# Designing a minibinder against Cmr5

The starting design is a helical minibinder of 94 residues, set against Cmr5 from Chloroflexota, a protein associated with the type III-B CRISPR RAMP module.

Target: MKTIEQELAKQVYDRVETFAEAHPVKDCPERKKYGGLAHKLPILVRTAGLAEALAFAQSRKKDEHRDKMLDDLAQALGKTDRNALADASRRAGLQEYVRLTRRTMLALKWFKRFAQSVLEVEATDEGDERGGS

Starting binder: DEVLSDEEIDERIERRIRQLAREHGVDYNRLVEAMNEHPAFRAQLMREAAEFGEMTADQLQRFLDEMAELVRQLLEFLRNDPDFDEDDLRARPQ

Predicted complex (target, then binder):
Amino acid sequence: MKTIEQELAKQVYDRVETFAEAHPVKDCPERKKYGGLAHKLPILVRTAGLAEALAFAQSRKKDEHRDKMLDDLAQALGKTDRNALADASRRAGLQEYVRLTRRTMLALKWFKRFAQSVLEVEATDEGDERGGS
Amino acid sequence: DEVLSDEEIDERIERRIRQLAREHGVDYNRLVEAMNEHPAFRAQLMREAAEFGEMTADQLQRFLDEMAELVRQLLEFLRNDPDFDEDDLRARPQ
């Protein structure tokens, strides 16, 4: 029997693994951008709320690999892309917003774990323009 | 420590909000509208929801307790606003 968590873990794993195959060099900037956001976004949701965290993540300097992580998150949650997820977060009624926030955090738990285990990006690795590489 | 389904969580949240509406003497649908329309309340509630992701029964109870306190604060805030119309919290005629 599959729980919602087990289904999300599969959805997230498949997407992270696909990204890893497309960017096979460990320590590459692409993995650090993707994995860095996977580590940071749960913190942003907890401190600012879902809608604000998504808006902030999209308002930074455009980066296709961070955008890919947001699109992968959205698709794991059943949304077309990162804009659809952000729109849903702004428009959801109370119970749907609670559910969407919880499911987003659950998916982000798996993104963070697979960023460490599949992409080998740690929480202390800086994937932004200030990171040393 | 069994993780609850989304359906169980949604049912418990709705039940608690209905109970809070009765306790505070307000209409359920109006309370939900007020909760949705107040940005600070939404942000605070979402930060509480983000603490859990998955929820056991104990974690859901903690969330519901925090939600109840936020509802109390929301209603106190609304009722202390000199422009607030108490009819906004009452059921519409059938």
């Amino acid at each position: 029997m599959k729980t919602i968590e087990q289904e999300l873990a599969k959805q997230v794993y498949d997407r992270v693994e696909t990204f890893a195959e497309a960017h096979p060099v460990k320590d590459c900037p692409e993995r650090k951008k993707y994995g860095g956001l996977a580590h940071k976004l749960p913190i942003l949701v907890r401190t600012a709320g879902l809608a604000e965290a998504l808006a902030f993540a999209q308002s930074r300097k455009k980066d296709e690999h961070r955008d890919k992580m947001l699109d992968d998150l959205a698709q794991a949650l059943g949304k077309t892309d990162r804009n659809a997820l952000a729109d849903a977060s702004r428009r959801a009624g109370l119970q749907e917003y609670v559910r969407l926030t919880r499911r987003t955090m659950l998916a982000l738990k798996w993104f963070k774990r697979f960023a460490q285990s599949v992409l080998e990006v740690e929480a202390t690795d800086e994937g932004d323009e200030r990171g040393g590489s | 420590d069994e993780v609850l389904s989304d359906e169980e969580i949604d049912e418990r949240i709705e039940r608690r909000i209905r109970q809070l509406a009765r306790e505070h003497g307000v209409d359920y649908n109006r309370l939900v509208e007020a909760m949705n329309e107040h940005p600070a309340f939404r942000a605070q509630l979402m930060r509480e929801a983000a603490e859990f992701g998955e929820m056991t029964a104990d974690q859901l109870q903690r969330f519901l307790d925090e939600m109840a306190e936020l509802v109390r604060q929301l209603l106190e805030f609304l009722r202390n606003d000199p422009d607030f119309d108490e009819d906004d919290l009452r059921a519409r005629p059938q």

The binder's helix 3 lies across two helical stretches of the target, with Leu45 against target Leu94 and Val98, Met46 against Tyr97, Val98 and Thr101, and Ala50 against Val45, Arg46 and Met105. From helix 1, binder Asp6 and Asp10 form salt bridges with a basic patch of target Arg99, Arg102 and Arg103. Binder helices 2 and 4 add contacts with target Leu94 and Val98, respectively.

All structures and outcomes here come from a prediction model and its scoring of the interface, not from measurement. Each trial swaps residues in the incumbent, the best binder so far, and is compared with it.

## Trial 1: A43S, E69P

Neither Ala43 in binder helix 3 nor Glu69 in helix 4 has a steady contact with the target. With both swapped, predicted affinity increases greatly, and this design becomes the incumbent. Ser43 hydrogen-bonds to target Glu52, while Pro69 makes no lasting contact. Binder Arg42 also gains a hydrogen bond to the backbone of target Arg90. The new hydroxyl may help seat helix 3, but the two swaps cannot be credited separately.

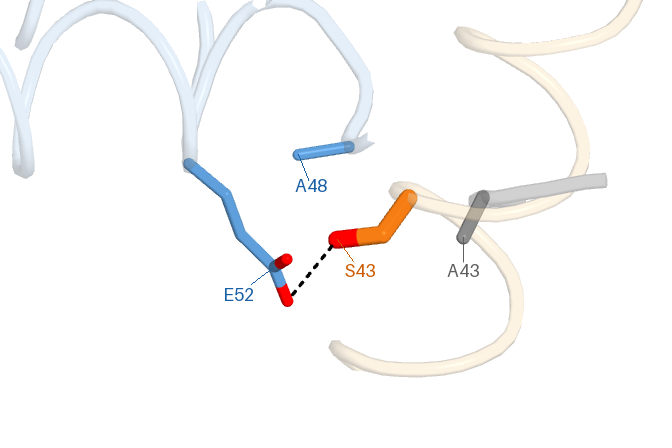
A43S near target Ala48 and Glu52, with the old side chain gray, the new one orange and target residues blue. The close-ups each come from a single predicted structure, whose polar contacts are dashed; the discussion ignores those that don't recur across predictions.

## Trial 2: R47N, G53E

Binder Arg47 rests against target Thr47 and Ala48 and hydrogen-bonds to the Thr47 backbone. Gly53, in the loop after helix 3, bonds through its backbone to target Arg102. The variant is far inferior by the score, and the model cannot place it reliably. Asparagine may lack arginine's reach, or glutamate may disturb the loop.

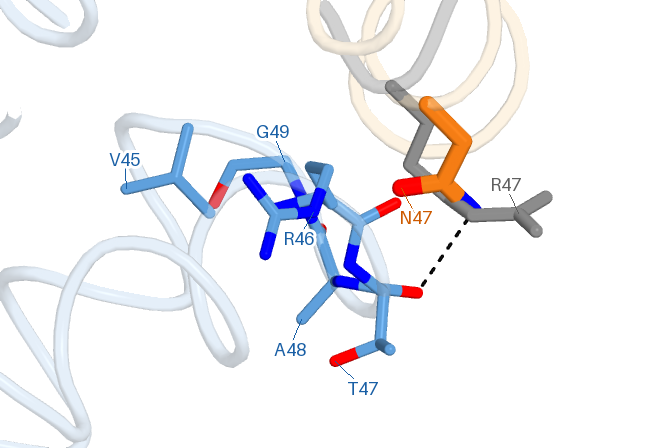
R47N beside target Arg46, Thr47 and Ala48.

## Trial 3: D6E, A49S, F52Y

Binder Asp6 pairs with target Arg99, Arg102 and Arg103, Ala49 sits against Val98 and Thr101, and loop residue Phe52 grazes Arg102. Predicted affinity drops sharply, and no dependable pose emerges. Although the swaps look conservative, a longer acid could misalign the salt bridges, and a hydroxyl could be unwelcome beside the target's valine.

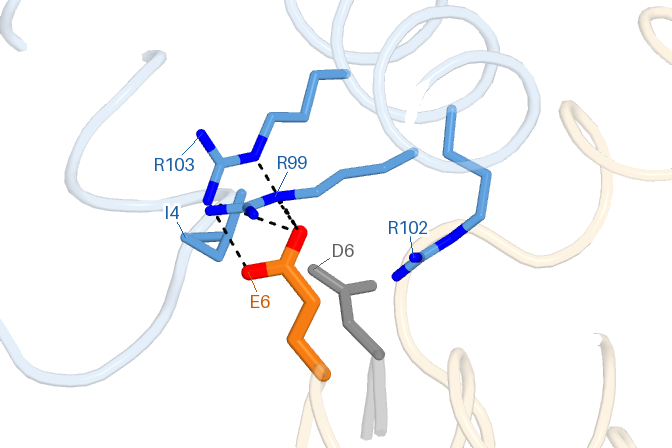
D6E with target Arg99, Arg102 and Arg103.

## Trial 4: D10S, A49R, E54Q

Binder Asp10 contacts target Gln95 and forms a salt bridge with Arg99. Ala49 faces target Val98 and Thr101, while Glu54 touches Leu106 and lies near the like-charged Glu5. Predicted affinity is much lower, with the binder's placement uncertain. Any relief of repulsion at position 54 may be outweighed by losing a salt bridge or crowding arginine into an alanine's space.

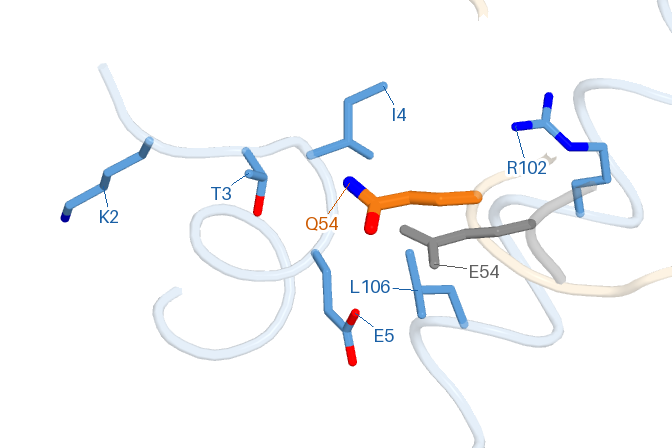
E54Q near target Glu5, Arg102 and Leu106.

## Trial 5: A50N, F52D

Binder Ala50 nestles against target Val45, Arg46 and Met105, and Phe52 brushes Arg102. The pair of swaps decreases predicted affinity markedly. Asn50 keeps only a faint contact with target Met105, Asp52 just reaches Leu106, and binder Met46 leaves target Gly49 and Leu50. A larger, polar residue at position 50 plausibly displaces helix 3, though Asp52 may contribute.

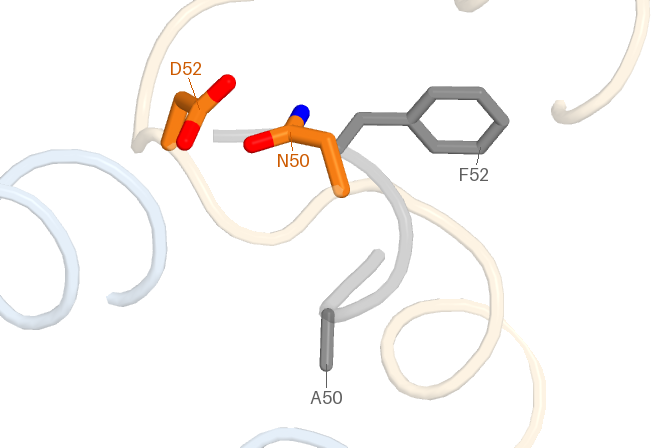
A50N and F52D, with the old binder laid onto the new pose and no target residue near enough to draw.

## Trial 6: M46L

In the incumbent, binder Met46 reaches among target Gly49, Leu50, Ala51, Ser89 and Tyr97. Leucine proves far inferior by the score and leaves the pose unresolved. Both residues are hydrophobic, so shape is the likelier cause: a flexible, unbranched methionine may thread into a space that branched leucine cannot.

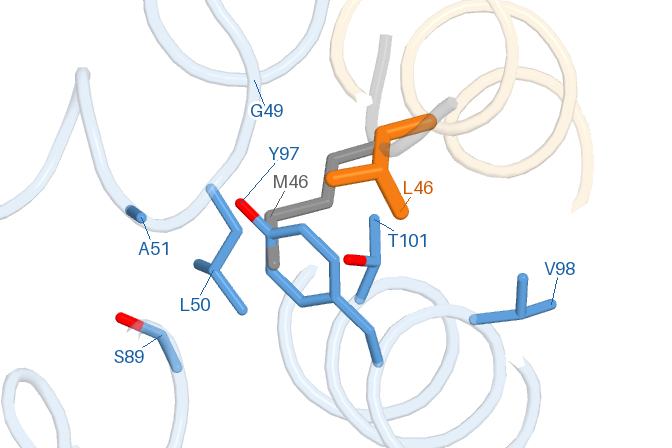
M46L among target Gly49, Leu50, Ala51, Ser89 and Tyr97.

## Trial 7: G53A

Binder Gly53 contributes a backbone hydrogen bond to target Arg102. With alanine, predicted affinity falls steeply. Ala53 touches target Met105 but lacks that bond, and binder Asp6 loses its salt bridge to target Arg99. Binder Leu4 and Ile9 now meet target Arg102, suggesting a shift into a less favorable arrangement.

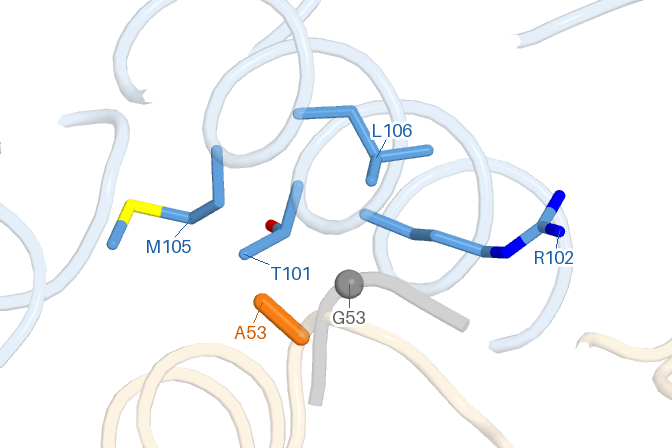
G53A beside target Arg102, Met105 and Leu106.

## Trial 8: D27S, S43A

Binder Asp27 lies in a loop with no regular target contact, and Ser43 hydrogen-bonds to target Glu52. Predicted affinity is far lower, and the model settles on no trustworthy pose. Losing the hydroxyl may matter in this design, but Asp27 could also be supporting the binder's own fold.

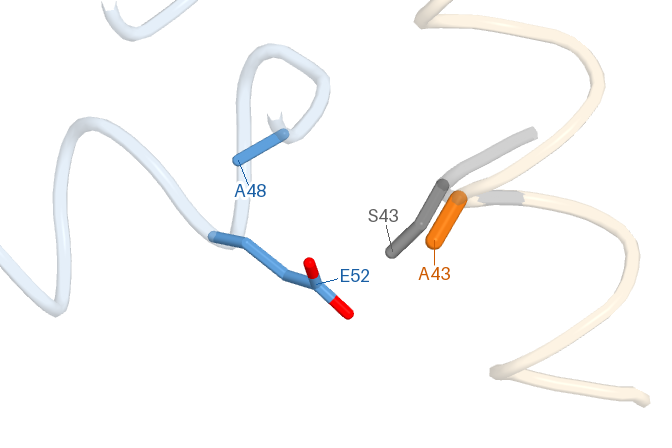
S43A near target Ala48 and Glu52.

## Trial 9: E14I

Glu14, in binder helix 1, only skims target Gln95. This swap brings a large decrease in predicted affinity and an uncertain pose. So marginal a contact does not explain the result; the loss of charge or an effect on helix 1 itself might.

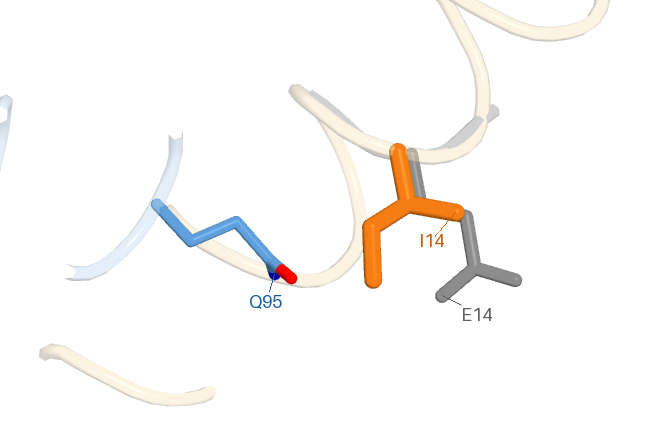
E14I beside target Gln95.

## Trial 10: P39A, G53P, F77D

Binder Pro39 in helix 3 and Phe77 in helix 4 have no steady target contacts, while Gly53 has its backbone bond to target Arg102. Predicted affinity increases, and all three swaps pass into the new incumbent.

Pro53 keeps the bond and adds contacts with target Met105 and Leu106. Ala39 lightly touches target Glu52, and Asp77 stays out of the interface. Proline may hold the loop in a bonding shape that alanine did not maintain, while covering nonpolar surface, but its share of the gain is not isolated.

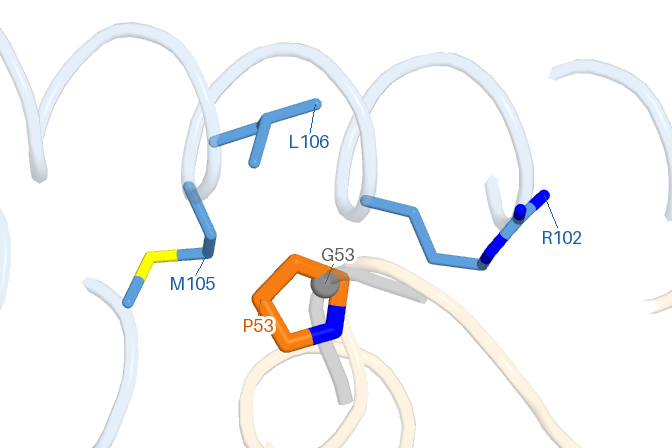
G53P with target Arg102, Met105 and Leu106.

## Trial 11: M46S

Binder Met46 now lies against target Tyr97, Val98 and Thr101. The serine variant is far superior by the score and takes over as incumbent. Ser46 fits against target Gly49 and Tyr97, and hydrogen-bonds to Thr101 and the backbone of Leu50. Binder Leu45 gains contact with target Val98. The site appears to be a tight recess with polar partners, which methionine can adapt to and leucine cannot, but which a small hydroxyl suits better.

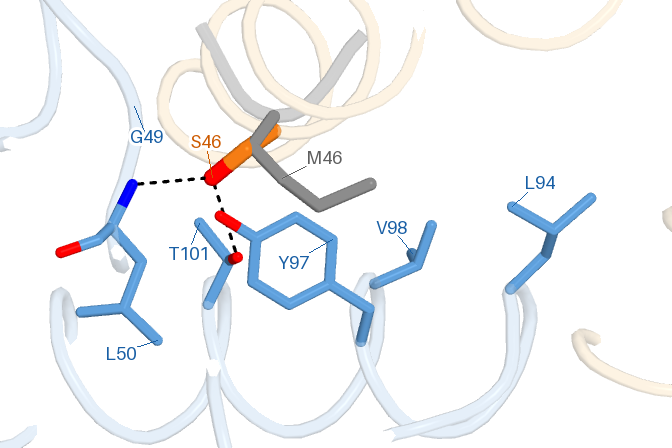
M46S among target Gly49, Leu50, Tyr97 and Thr101.

## Trial 12: S43R

At this stage, binder Ser43 hydrogen-bonds to the backbone of target Ala48. Arginine leaves predicted affinity about the same, so the incumbent keeps serine. Arg43 lies along target Ala48 and Glu52 without forming a salt bridge. The position seems open enough to accept a long side chain.

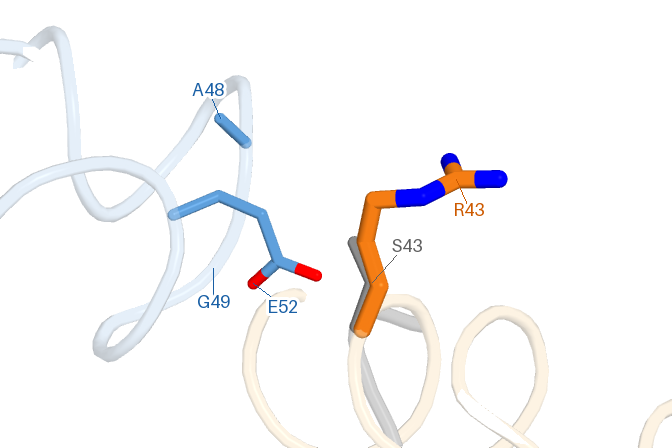
S43R near target Ala48, Gly49 and Glu52.

## Trial 13: E14M, L45K, R47Y

Binder Glu14 grazes target Gln95, Leu45 covers Leu94 and Val98, and Arg47 engages Thr47 and Ala48. Together the swaps lower predicted affinity greatly. Met14 leans on target Gln95, but Lys45 loses Val98, and Tyr47 loses both Ala48 and the hydrogen bond to the Thr47 backbone. A charge on the hydrophobic patch and the missing bond are both plausible costs.

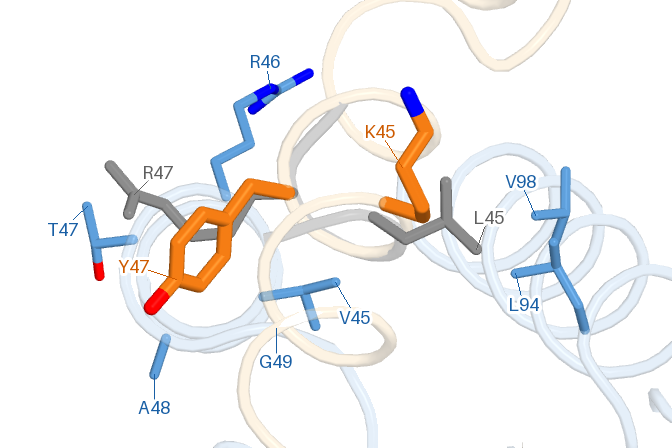
R47Y and L45K with target Thr47, Ala48, Leu94 and Val98.

## Trial 14: H24N, S43A

His24 in binder helix 1 makes no stable target contact, and Ser43 bonds to the backbone of target Ala48. The score is essentially unchanged, and the incumbent stands. Asn24 also stays clear of the target, while Ala43 brushes target Ala48, Gly49 and Glu52. The hydroxyl therefore looks dispensable here. The loss in trial 8 may reflect D27S, or an earlier interface that depended more on Ser43.

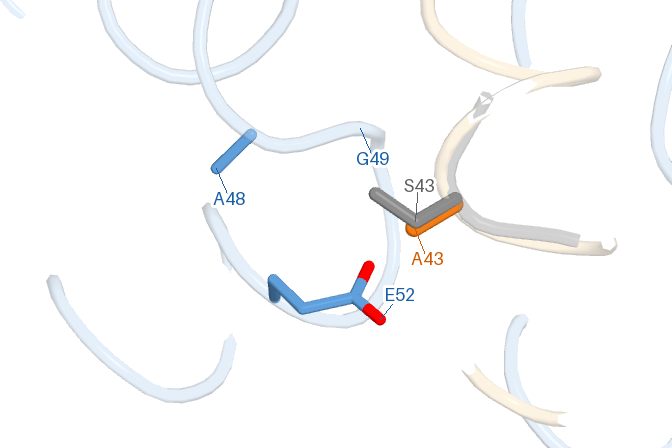
S43A beside target Ala48, Gly49 and Glu52.

## Trial 15: F41I, A50H

In binder helix 3, Phe41 has a glancing contact with target Leu94, and Ala50 sits against Arg46 and Met105. Predicted affinity decreases sharply, and no reliable complex is modelled. As with asparagine, position 50 may have too little room for histidine, although F41I could also disturb the binder's fold.

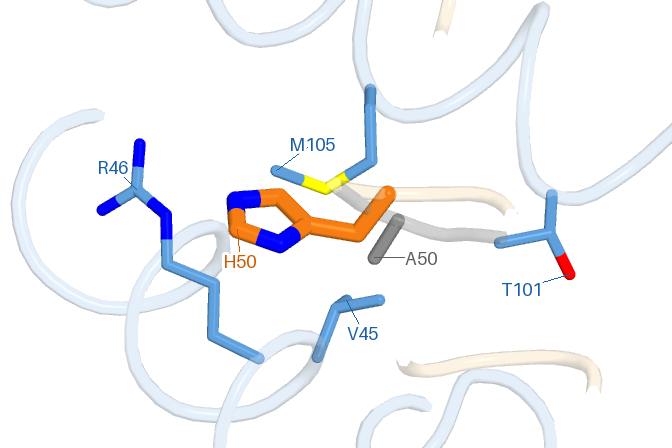
A50H among target Val45, Arg46, Thr101 and Met105.

## Trial 16: F52V, F63V

Binder Phe52 just reaches target Arg102, and Phe63 in helix 4 touches Val98. Predicted affinity holds about level, and neither swap is kept. Neither valine contacts the target steadily, while binder Ile9 and Glu54 pick up contacts with target Arg102. The two rings appear peripheral, or their loss is offset by these adjustments.

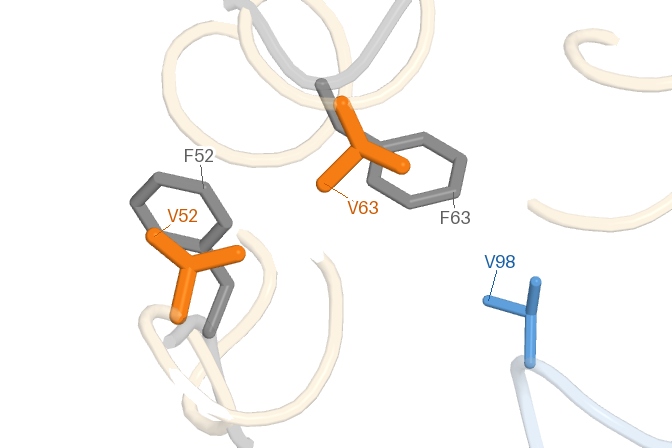
F63V and F52V, shown with target Val98.

## Trial 17: D10G, I13N, R47H

Binder Asp10 engages target Gln95 and Arg99, Ile13 lies against Gln95 and Val98, and Arg47 holds Thr47 and Ala48. By the score, the result is much inferior. Gly10 keeps the backbone bond to target Gln95 but loses the salt bridge, and Asn13 hardly reaches Val98. His47 trades arginine's contacts for a bond to the backbone of target Arg46. Charge pairing and close packing both diminish, and either could account for the drop.

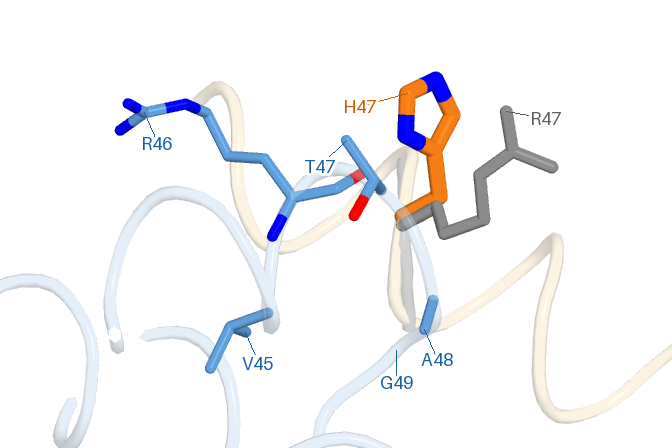
R47H beside target Arg46, Thr47 and Ala48.

## Trial 18: S46Y

Binder Ser46 sits by target Gly49 and Tyr97, bonded to Thr101 and the Leu50 backbone. With tyrosine, predicted affinity is far lower. Tyr46 lies against target Leu94, Tyr97 and Val98 and makes neither bond, while binder Arg42 loses its bond to the backbone of target Ser89. The ring is probably too large for the recess, despite carrying a hydroxyl.

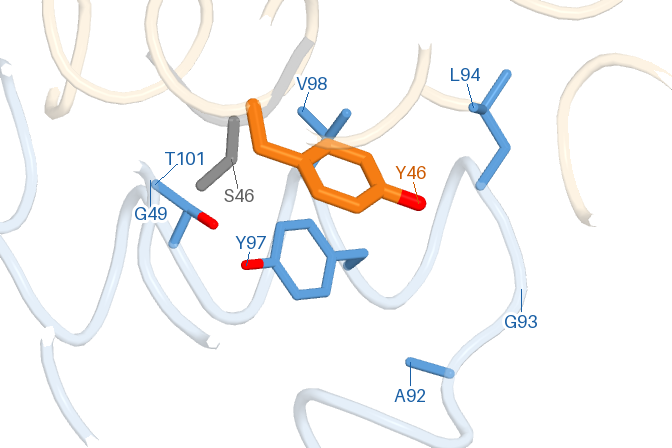
S46Y among target Gly49, Leu94, Tyr97, Val98 and Thr101.

## The resulting design

The best design is the one from trial 11, carrying P39A, A43S, M46S, G53P, E69P and F77D. Its predicted affinity is far higher than the starting binder's, and its interface is modelled with confidence.

Final binder: DEVLSDEEIDERIERRIRQLAREHGVDYNRLVEAMNEHAAFRSQLSREAAEFPEMTADQLQRFLDEMAPLVRQLLEDLRNDPDFDEDDLRARPQ

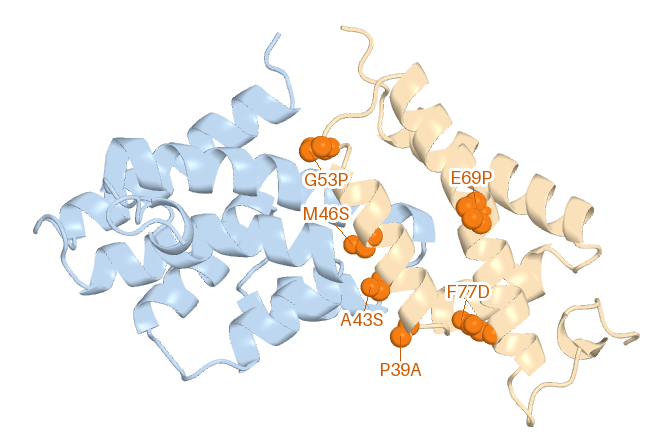
The final complex, with the target pale blue, the binder pale orange and side chains that differ from the start as orange spheres.

## What the target wants

The predictions favor a closely seated binder helix 3. The clearest evidence is at position 46, where a small serine bonds to target Thr101 and the Leu50 backbone, and where leucine and tyrosine are best avoided. They also favor alanines at binder positions 49 and 50, hydrophobic Leu45 over target Leu94 and Val98, and Arg47 reaching target Thr47, though these were only changed alongside other residues. Binder Arg42, never swapped, adds bonds to the backbone of target Ser89 and Ala92.

In the following loop, the favored designs keep the backbone bond from binder position 53 to target Arg102. Proline does so while covering target Met105 and Leu106, whereas alanine does not. On binder helix 1, the predictions favor keeping Asp6 and Asp10 opposite the target's arginines and Ile13 against target Val98, again on evidence from combined swaps. Isoleucine at binder position 14 is disfavored, for reasons that remain unclear.

Binder positions 24, 43, 52 and 63 look more tolerant in the final design. What the predictions most often disfavor is added bulk or charge where helix 3 meets the target closely, and the loss of established hydrogen bonds and salt bridges.